# Antibody Fv design against ribosomal protein bL17

The target was large ribosomal subunit protein bL17 from the Cyanobacteriota/Melainabacteria group.

Target sequence: MRHRKGNAKLSKPTDQRLAMLRSIVRSLFIYGHVNVTVTRAKEARRMAEKLITCAKTNDLFSRRKVESVLHDQAVVTNIFKSFPERFEGRAGGYTRIIKIGRRRGDAALLARLELV

Starting Fv, numbered sequentially along each chain: VH: DVQLQESGPSLVKPSQTLSLTCSVTGDSVTNYRWSWIRKFPGNRLEYMGFVNQLGYTGYNPSLKSRISITRDTSKNQYYLDLNSVTTEDTATYYCANGSPAYWGQGTLVTVSA VL: DIVLTQSPATLSVTPGNSVSLSCRASQSVQAALHWYQQKSHESPRLLIKYISQRASGIPSRFSGSGSGTDFTLSINSVETEDFGMYFCQQDDYMLDTFGGGTKLEIK

Computed backbone of the complex, before any changes:
Amino acid sequence: MRHRKGNAKLSKPTDQRLAMLRSIVRSLFIYGHVNVTVTRAKEARRMAEKLITCAKTNDLFSRRKVESVLHDQAVVTNIFKSFPERFEGRAGGYTRIIKIGRRRGDAALLARLELV
Amino acid sequence: DVQLQESGPSLVKPSQTLSLTCSVTGDSVTNYRWSWIRKFPGNRLEYMGFVNQLGYTGYNPSLKSRISITRDTSKNQYYLDLNSVTTEDTATYYCANGSPAYWGQGTLVTVSA
Amino acid sequence: DIVLTQSPATLSVTPGNSVSLSCRASQSVQAALHWYQQKSHESPRLLIKYISQRASGIPSRFSGSGSGTDFTLSINSVETEDFGMYFCQQDDYMLDTFGGGTKLEIK
Repeated sequence: MRHRKGNAKLSKPTDQRLAMLRSIVRSLFIYGHVNVTVTRAKEARRMAEKLITCAKTNDLFSRRKVESVLHDQAVVTNIFKSFPERFEGRAGGYTRIIKIGRRRGDAALLARLELV
Repeated sequence: DVQLQESGPSLVKPSQTLSLTCSVTGDSVTNYRWSWIRKFPGNRLEYMGFVNQLGYTGYNPSLKSRISITRDTSKNQYYLDLNSVTTEDTATYYCANGSPAYWGQGTLVTVSA
Repeated sequence: DIVLTQSPATLSVTPGNSVSLSCRASQSVQAALHWYQQKSHESPRLLIKYISQRASGIPSRFSGSGSGTDFTLSINSVETEDFGMYFCQQDDYMLDTFGGGTKLEIK
């Protein structure tokens, strides 16, 4: 997670984008998948896989780091119960992206981002 | 290839707990989201709930006080417990993984005295 | 939760004719609207995924279309093997939901 830029509240375009990515990653972890544009899926995948790698360490420092990204203690608690065992012995490839077609209207390419 | 097989009693008395097992082969029960779905005698399907890759559960609100879905990673199985059944719970019960879906063969459970 | 309403409940058809089955959602469904076939004594079989994509091994006489809240499964030149139940399902939002089903039967 990037440092905050001074004392601004969430209202800048960068903060709005991070909040959206955070929401996508929360949905991924809670529901096991999320359907979004391919661009959003790739961005959310990067965030999700970093959090999974961090949670595998399973110590207080890692927990605080993940909490600082997700801003959701309930989800973080579940992550630290499940990720270390689930991804033990696995170095990456924790998610997959499946292209699922184009949205009508703006023709955005849609994808399913799901946990492996 | 993923294969799912339901097992459990075919007859359950009213007020008891219906307990079913889904045995998964061909992949780990910790992969994908795993679901229980039932089909009533009138051919209506009802999504009952899931356990996801991380152990989160989500339940149909109409069942939330009676349903529990759990898993055992060492046996590669996940389970359905439905408490306080009535004759209206008579249905064919399927285990399934999400979409695209793989389905078990289904097991008919009759609830009667 | 999203409610899916299928119509008609029963559709009688002579083999060789074409039919359309309707699925209407209570809220807009973006992409994850699927169709299943279930024949007597069998488990559901995926026919169409993501509105219009045929699943592997599904004959070209099956097609799906729609957007927003209105979706259609079309069967061109119905064959005797096509009789049975048809369900729509969504997994765009929270919990999956199924439509009430359409029974396709011989006229």

All structures and binding effects were predicted by computation, and none was measured.

## The CDR2 loops and their neighbours

Light Tyr50→Asp was predicted to be severely damaging relative to the starting design, which served as the initial reference. The tyrosine, in CDR-L2, had packed against Ile100 on a target strand, whereas the variant could not be placed reliably. A short, charged side chain was probably a poor substitute for a ring covering a hydrophobic residue.

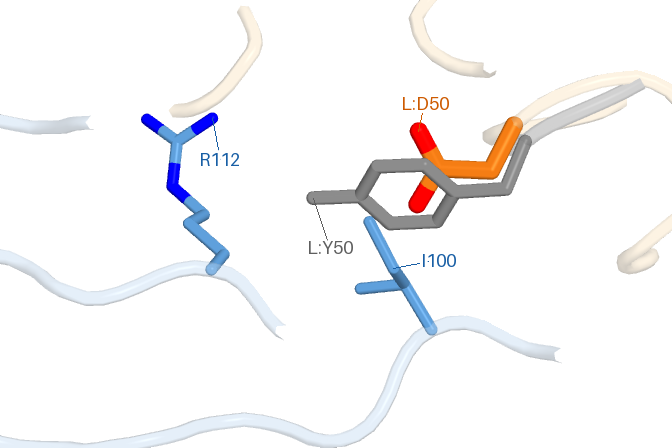
Light Tyr50→Asp overlaid on the reference pose near target Ile100 and Arg112, with the old side chain gray, the new one orange and target residues blue. These views use one predicted model apiece and draw its polar contacts as dashes; some don't hold up in repeat predictions, and the text doesn't count them.

Heavy Leu54→Gln also did major predicted damage. This CDR-H2 leucine had rested against target Phe29, Phe83 and Leu115, and no dependable complex emerged without it. Glutamine is of similar size, but its polar amide would be poorly satisfied among those nonpolar groups.

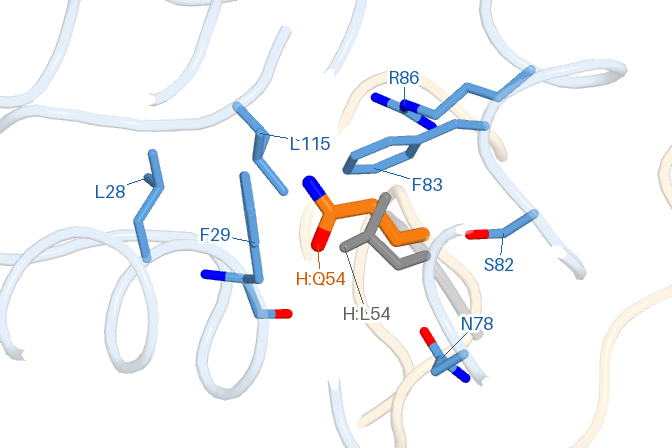
Heavy Leu54→Gln on the reference pose, near target Phe29, Phe83 and Leu115.

The combination heavy Arg33→Ile + light Gln30→Tyr + light Tyr50→Ile was predicted to be highly damaging. In the reference, heavy Arg33 hydrogen-bonded to the backbone of target Tyr31, light Gln30 lay against target Arg103 and Leu110, and light Tyr50 covered target Ile100. Isoleucine could not supply the arginine's hydrogen bond, but with the binding mode unresolved, no one mutation could be blamed.

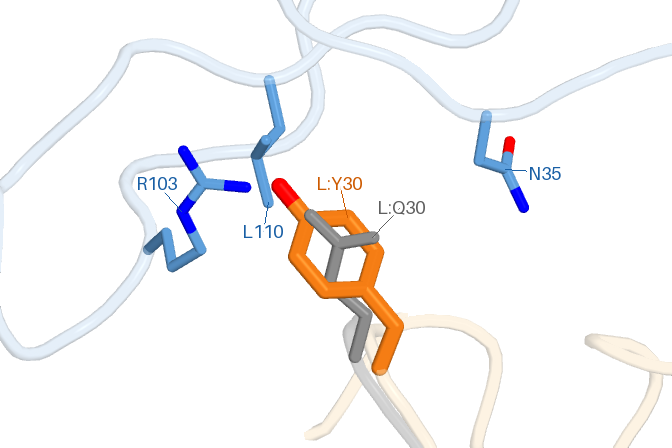
Light Gln30→Tyr on the reference pose, near target Asn35, Arg103 and Leu110.

For light Tyr50→Thr, the prediction was again severe damage. The contact with target Ile100 gave way to an uncertain pose. Since threonine is uncharged, the result suggested that losing the large ring mattered in itself, apart from aspartate's charge.

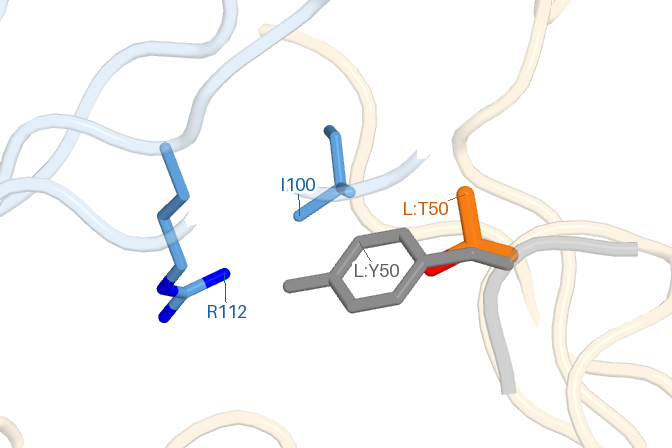
Light Tyr50→Thr on the reference pose, near target Ile100 and Arg112.

Heavy Leu54→Arg was strongly damaging in the predictions. No credible arrangement replaced the leucine's packing on target Phe29, Phe83 and Leu115. Despite its aliphatic stem, arginine would bring a charge into this greasy patch, close to target Arg86.

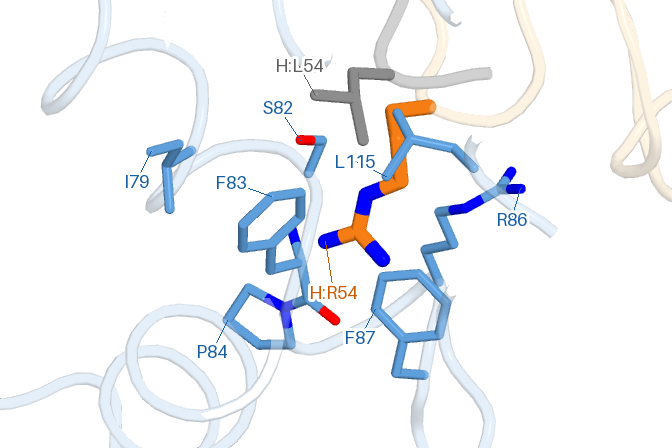
Heavy Leu54→Arg on the reference pose, near target Phe83, Arg86 and Leu115.

Heavy Gln53→Pro was predicted to be very damaging. The glutamine had hydrogen-bonded to the backbones of target Gly32 and Leu115, touched both residues and target Arg86, and bonded to that arginine through its own backbone. The variant had no trustworthy pose. Proline lacks the side-chain amide, a loss that this version of the interface apparently could not absorb.

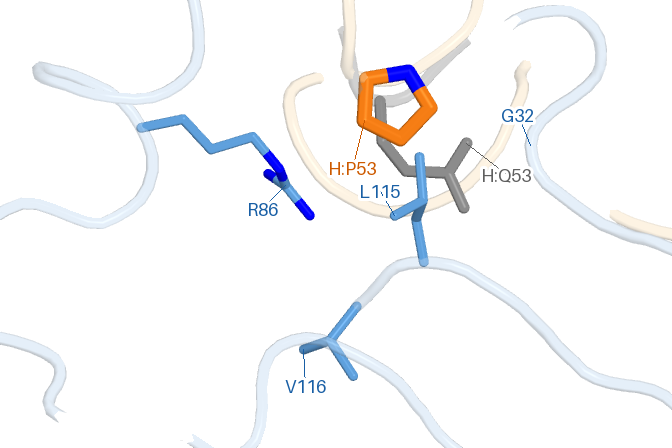
Heavy Gln53→Pro with target Gly32, Arg86, Leu115 and Val116.

Pairing heavy Tyr32→Asp + light Tyr50→His gave a severely damaging prediction. The heavy tyrosine had only grazed target Arg96, while the light one packed on target Ile100, and neither replacement could be positioned with confidence. Histidine's smaller, more polar ring may have covered the isoleucine poorly, although the heavy mutation could also have contributed.

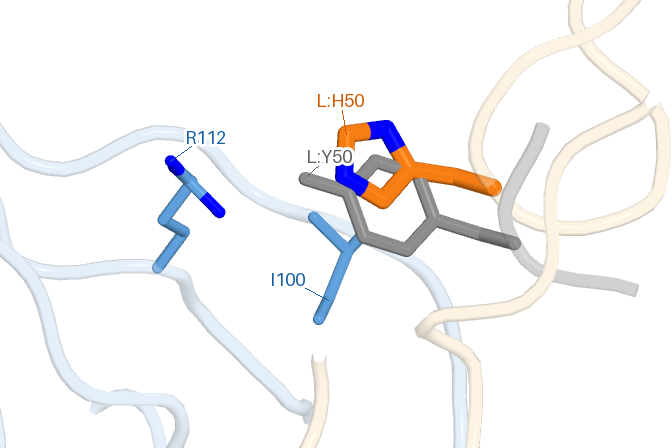
Light Tyr50→His with target Ile100 and Arg112.

## The light chain and the target's strands

Light Gln30→Leu + light Gln53→His + light Asp91→Asn was predicted to be deeply damaging, and left the complex ill-defined. Light Gln30 had contacted target Arg103 and Leu110, and light Gln53 had hydrogen-bonded to the backbone of target Ile100. Light Asp91, in CDR-L3, had formed a salt bridge with target Arg112 and a backbone hydrogen bond to target His33. Removing its charge was one plausible cause.

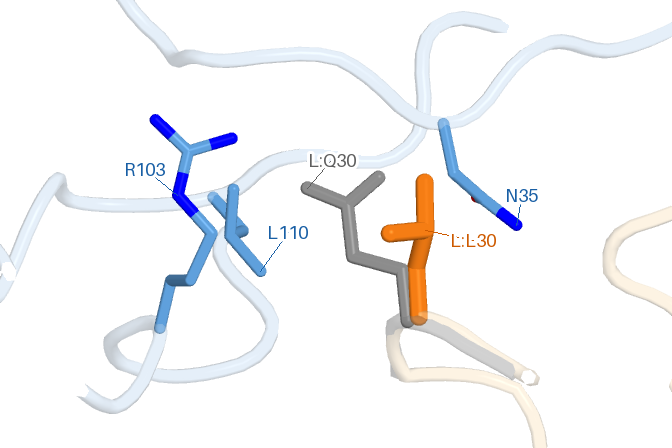
Light Gln30→Leu on the reference pose, near target Asn35, Arg103 and Leu110.

On its own, light Asp91→Tyr caused heavy predicted damage, with no convincing pose. Tyrosine could not form the salt bridge to target Arg112, and its bulk may have crowded target His33. This variant isolated the position, though it did not separate charge from size.

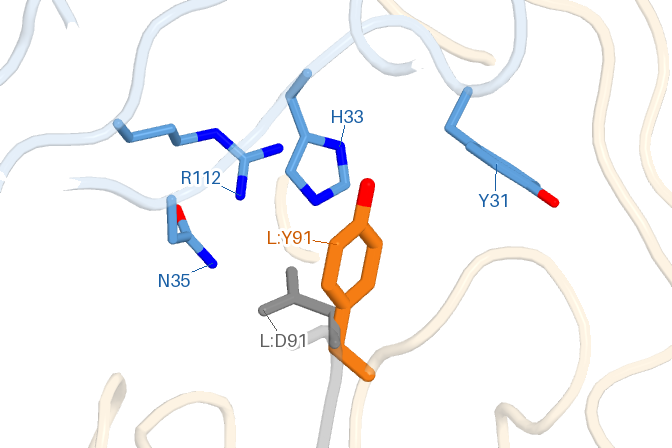
Light Asp91→Tyr on the reference pose, near target His33, Asn35 and Arg112.

Light Gln53→Arg + light Asp91→Asn was likewise predicted to be severely damaging. The mutations altered the partners of target Ile100 and Arg112, and the Fv's placement became uncertain. Together they removed a negative charge and added a positive one opposite arginine-rich strands, which probably worsened the electrostatic match.

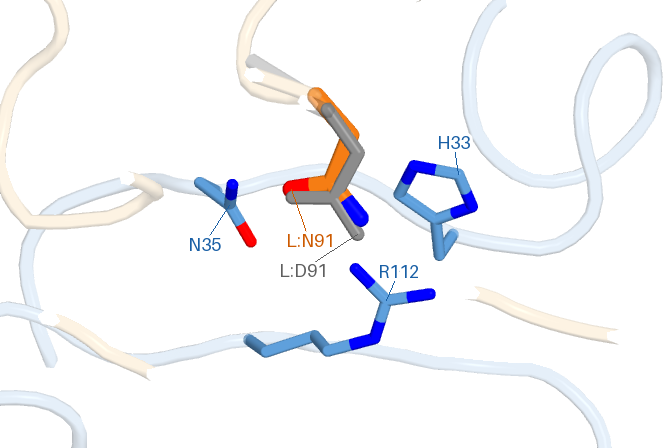
Light Asp91→Asn with target His33, Asn35 and Arg112.

## Heavy CDR-H2 and the target's helices

Heavy Tyr56→Phe was predicted to be advantageous and became the reference. The ring kept its contacts with target Phe29, Ile30 and Asn78 and added Val75. Dropping the hydroxyl presumably suited this largely nonpolar helical surface. Elsewhere, heavy Asn52 gained packing on target Gly32, while heavy Gln53 stopped packing on target Arg86 and light Gln30 on target Arg103.

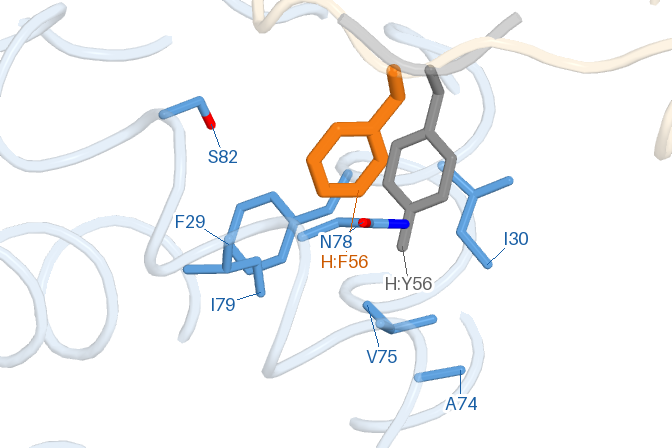
Heavy Tyr56→Phe with target Phe29, Ile30, Val75 and Asn78.

Against this reference, heavy Leu54→Glu was predicted to be extremely damaging. The leucine had packed on target Phe29, Phe83, Phe87 and Leu115, whereas glutamate yielded no reliable complex. Neutral, positive and negative polar replacements had now all fared badly, pointing to a need for hydrophobicity.

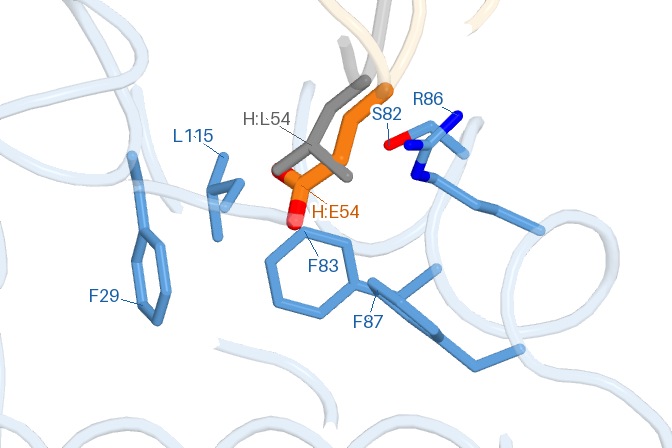
Heavy Leu54→Glu on the reference pose, near target Phe29, Phe83, Phe87 and Leu115.

## Around target Arg112, Arg103 and Tyr31

Heavy Gly98→Asp + light Ala31→Val was advantageous in the predictions, and both mutations were carried forward. The CDR-H3 glycine had made no consistent contact, but aspartate formed a salt bridge with target Arg112, despite lying near the like-charged target Glu114. In CDR-L1, valine kept alanine's contact with target Ile100 and also reached Leu110. Either the charge pairing or the fuller packing could have supplied the gain.

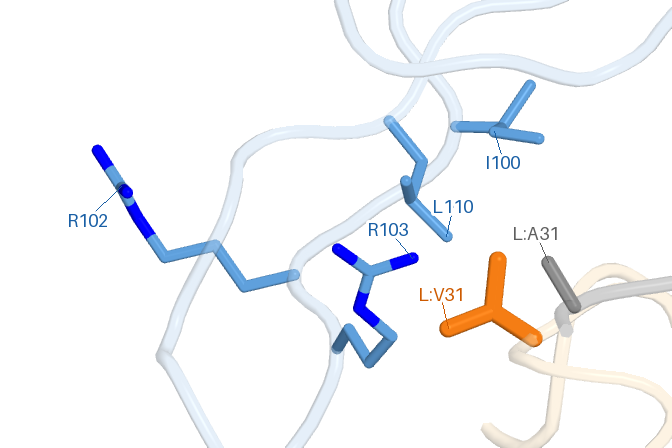
Light Ala31→Val with target Ile100, Arg103 and Leu110.

Severe damage was predicted for heavy Phe50→Ile + heavy Phe56→Val + light Tyr50→Met. These rings had packed, respectively, on target Tyr31, on the helical patch around target Phe29, and on target Ile100. The variant had no well-defined pose. All the replacements were hydrophobic, suggesting that size or shape mattered at one or more of these sites.

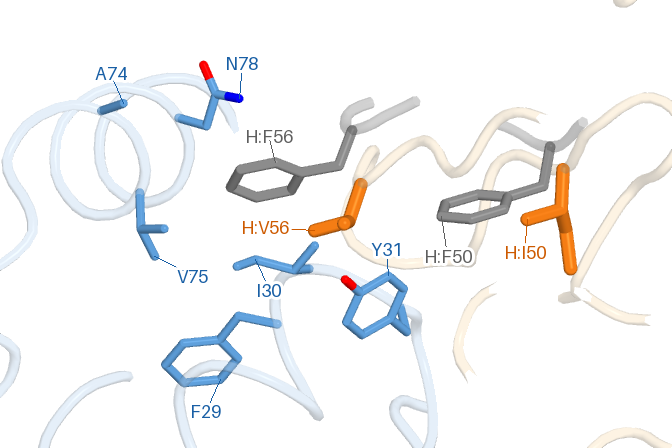
Heavy Phe56→Val and heavy Phe50→Ile on the reference pose, near target Phe29, Ile30, Tyr31 and Val75.

Light Gln30→Asp + light Asp92→Gln + light Met94→Pro was predicted to be advantageous and replaced the reference. Light Asp30 traded glutamine's hydrogen bond to target Arg103 and packing on Leu110 for a salt bridge to that arginine. Light Gln92 hydrogen-bonded to the backbone of target Asn35, a residue the shorter aspartate had only brushed in the reference. Light Pro94 preserved methionine's packing on target Tyr31, while light Asp91 lost its backbone bond to target His33. Moving an acid next to an arginine made chemical sense, but the gain belonged to the set as a whole.

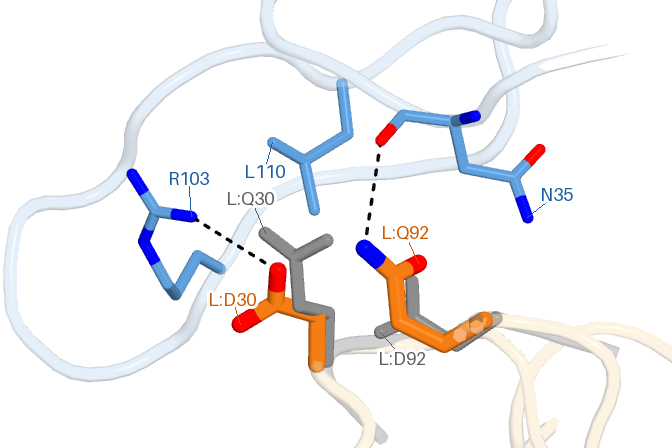
Light Gln30→Asp and light Asp92→Gln with target Asn35, Arg103 and Leu110.

Taken alone, heavy Phe50→Ile was predicted to be strongly damaging. Isoleucine still packed on target Tyr31. Hydrogen bonds were lost between heavy Gln53 and target Gly32 and between light Ser67 and target Arg104, while others appeared between the heavy Leu54 backbone and target Ser82 and between light Asp91 and target Asn35. These exchanges did not clearly explain so large a drop, but an aromatic ring may fit the tyrosine better than a branched chain.

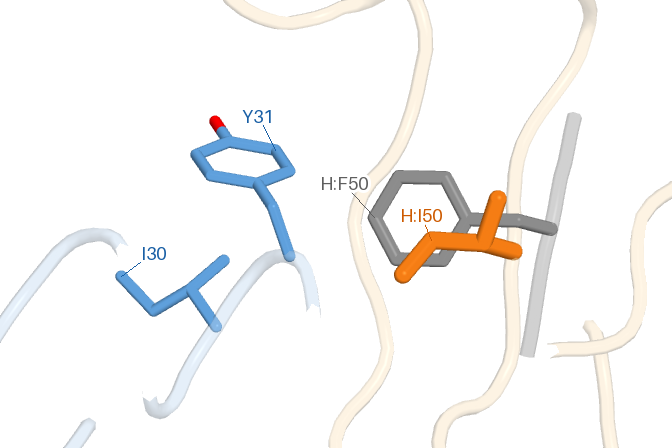
Heavy Phe50→Ile with target Ile30 and Tyr31.

## Heavy CDR-H2 and target Arg86

Heavy Gln53→Asp + light Gln92→Thr was highly damaging by prediction. The aspartate formed a salt bridge with target Arg86 but gave up glutamine's hydrogen bonds and packing at target Gly32 and Leu115. Threonine lost the bond to target Asn35 and found no stable partner. The Fv shifted, also breaking the contacts of heavy Thr30 with target Arg86, heavy Arg33 with target Tyr31, and heavy Leu54 with target Leu115. The new charge pair apparently could not make up for the disrupted network.

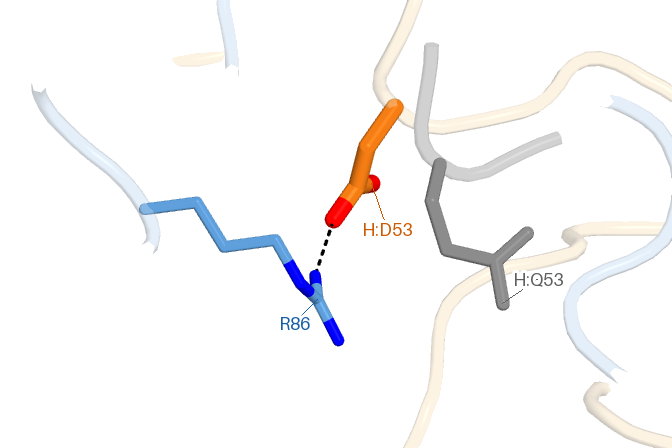
Heavy Gln53→Asp near target Arg86, with the reference binder overlaid on the variant's pose.

Heavy Gln53→Pro + heavy Ser99→Asn + light Pro94→Gln was predicted to be tolerated, with no clear change, so the reference stood. Heavy Pro53 lost glutamine's hydrogen bonds to target Gly32 and Leu115, but packed on target Arg86 and Leu115 and bonded to Arg86 through its backbone. Heavy Asn99 hydrogen-bonded to target Glu114, replacing serine's backbone bond to target Arg112, and light Gln94 scarcely reached target Tyr31.

Heavy Asn31 and Tyr32 gained packing on target Val116, the tyrosine also on Arg96, while light Val31 lost target Ile100 and light Ser67 lost target Arg104. Since the same proline had been very damaging in the starting design, its effect seemed to depend on the surrounding mutations.

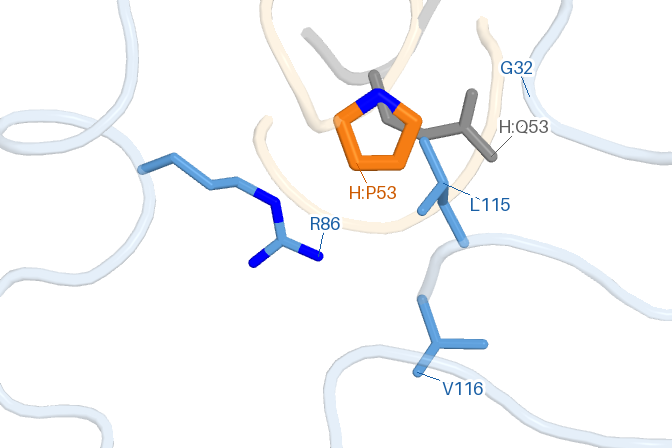
Heavy Gln53→Pro with target Gly32, Arg86, Leu115 and Val116.

## The interface as a whole

The best design carried heavy Tyr56→Phe + heavy Gly98→Asp + light Gln30→Asp + light Ala31→Val + light Asp92→Gln + light Met94→Pro. It was predicted to be far better than the start, with a confidently modelled interface.

Final Fv: VH: DVQLQESGPSLVKPSQTLSLTCSVTGDSVTNYRWSWIRKFPGNRLEYMGFVNQLGFTGYNPSLKSRISITRDTSKNQYYLDLNSVTTEDTATYYCANDSPAYWGQGTLVTVSA VL: DIVLTQSPATLSVTPGNSVSLSCRASQSVDVALHWYQQKSHESPRLLIKYISQRASGIPSRFSGSGSGTDFTLSINSVETEDFGMYFCQQDQYPLDTFGGGTKLEIK

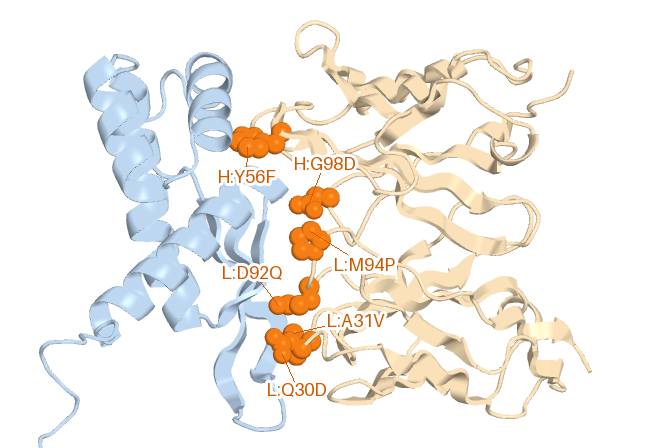
The final complex, with the target pale blue, the binder pale orange and the side chains that differ from the start as orange spheres.

The predictions favored hydrophobic coverage of the patch formed by target Phe29, Ile30, Val75, Phe83 and Leu115, using leucine at heavy 54 and phenylalanine at heavy 56. They also favored heavy Phe50 against target Tyr31, and light Tyr50, accompanied by light Val31, against target Ile100.

Along the target's strands, the preferred design placed acids beside arginines: light Asp91 and heavy Asp98 at Arg112, and light Asp30 at Arg103, although the latter two were only tested in combinations. Heavy Arg33, Asn52 and Gln53 and light Gln53 and Gln92 supplied hydrogen bonds to the target backbone, with heavy Gln53 replaceable in one context.

The predictions argued against polar or charged residues at heavy 54, smaller side chains at position 50 of either chain, removing the acid at light 91, and gaining a salt bridge at the expense of established backbone hydrogen bonds.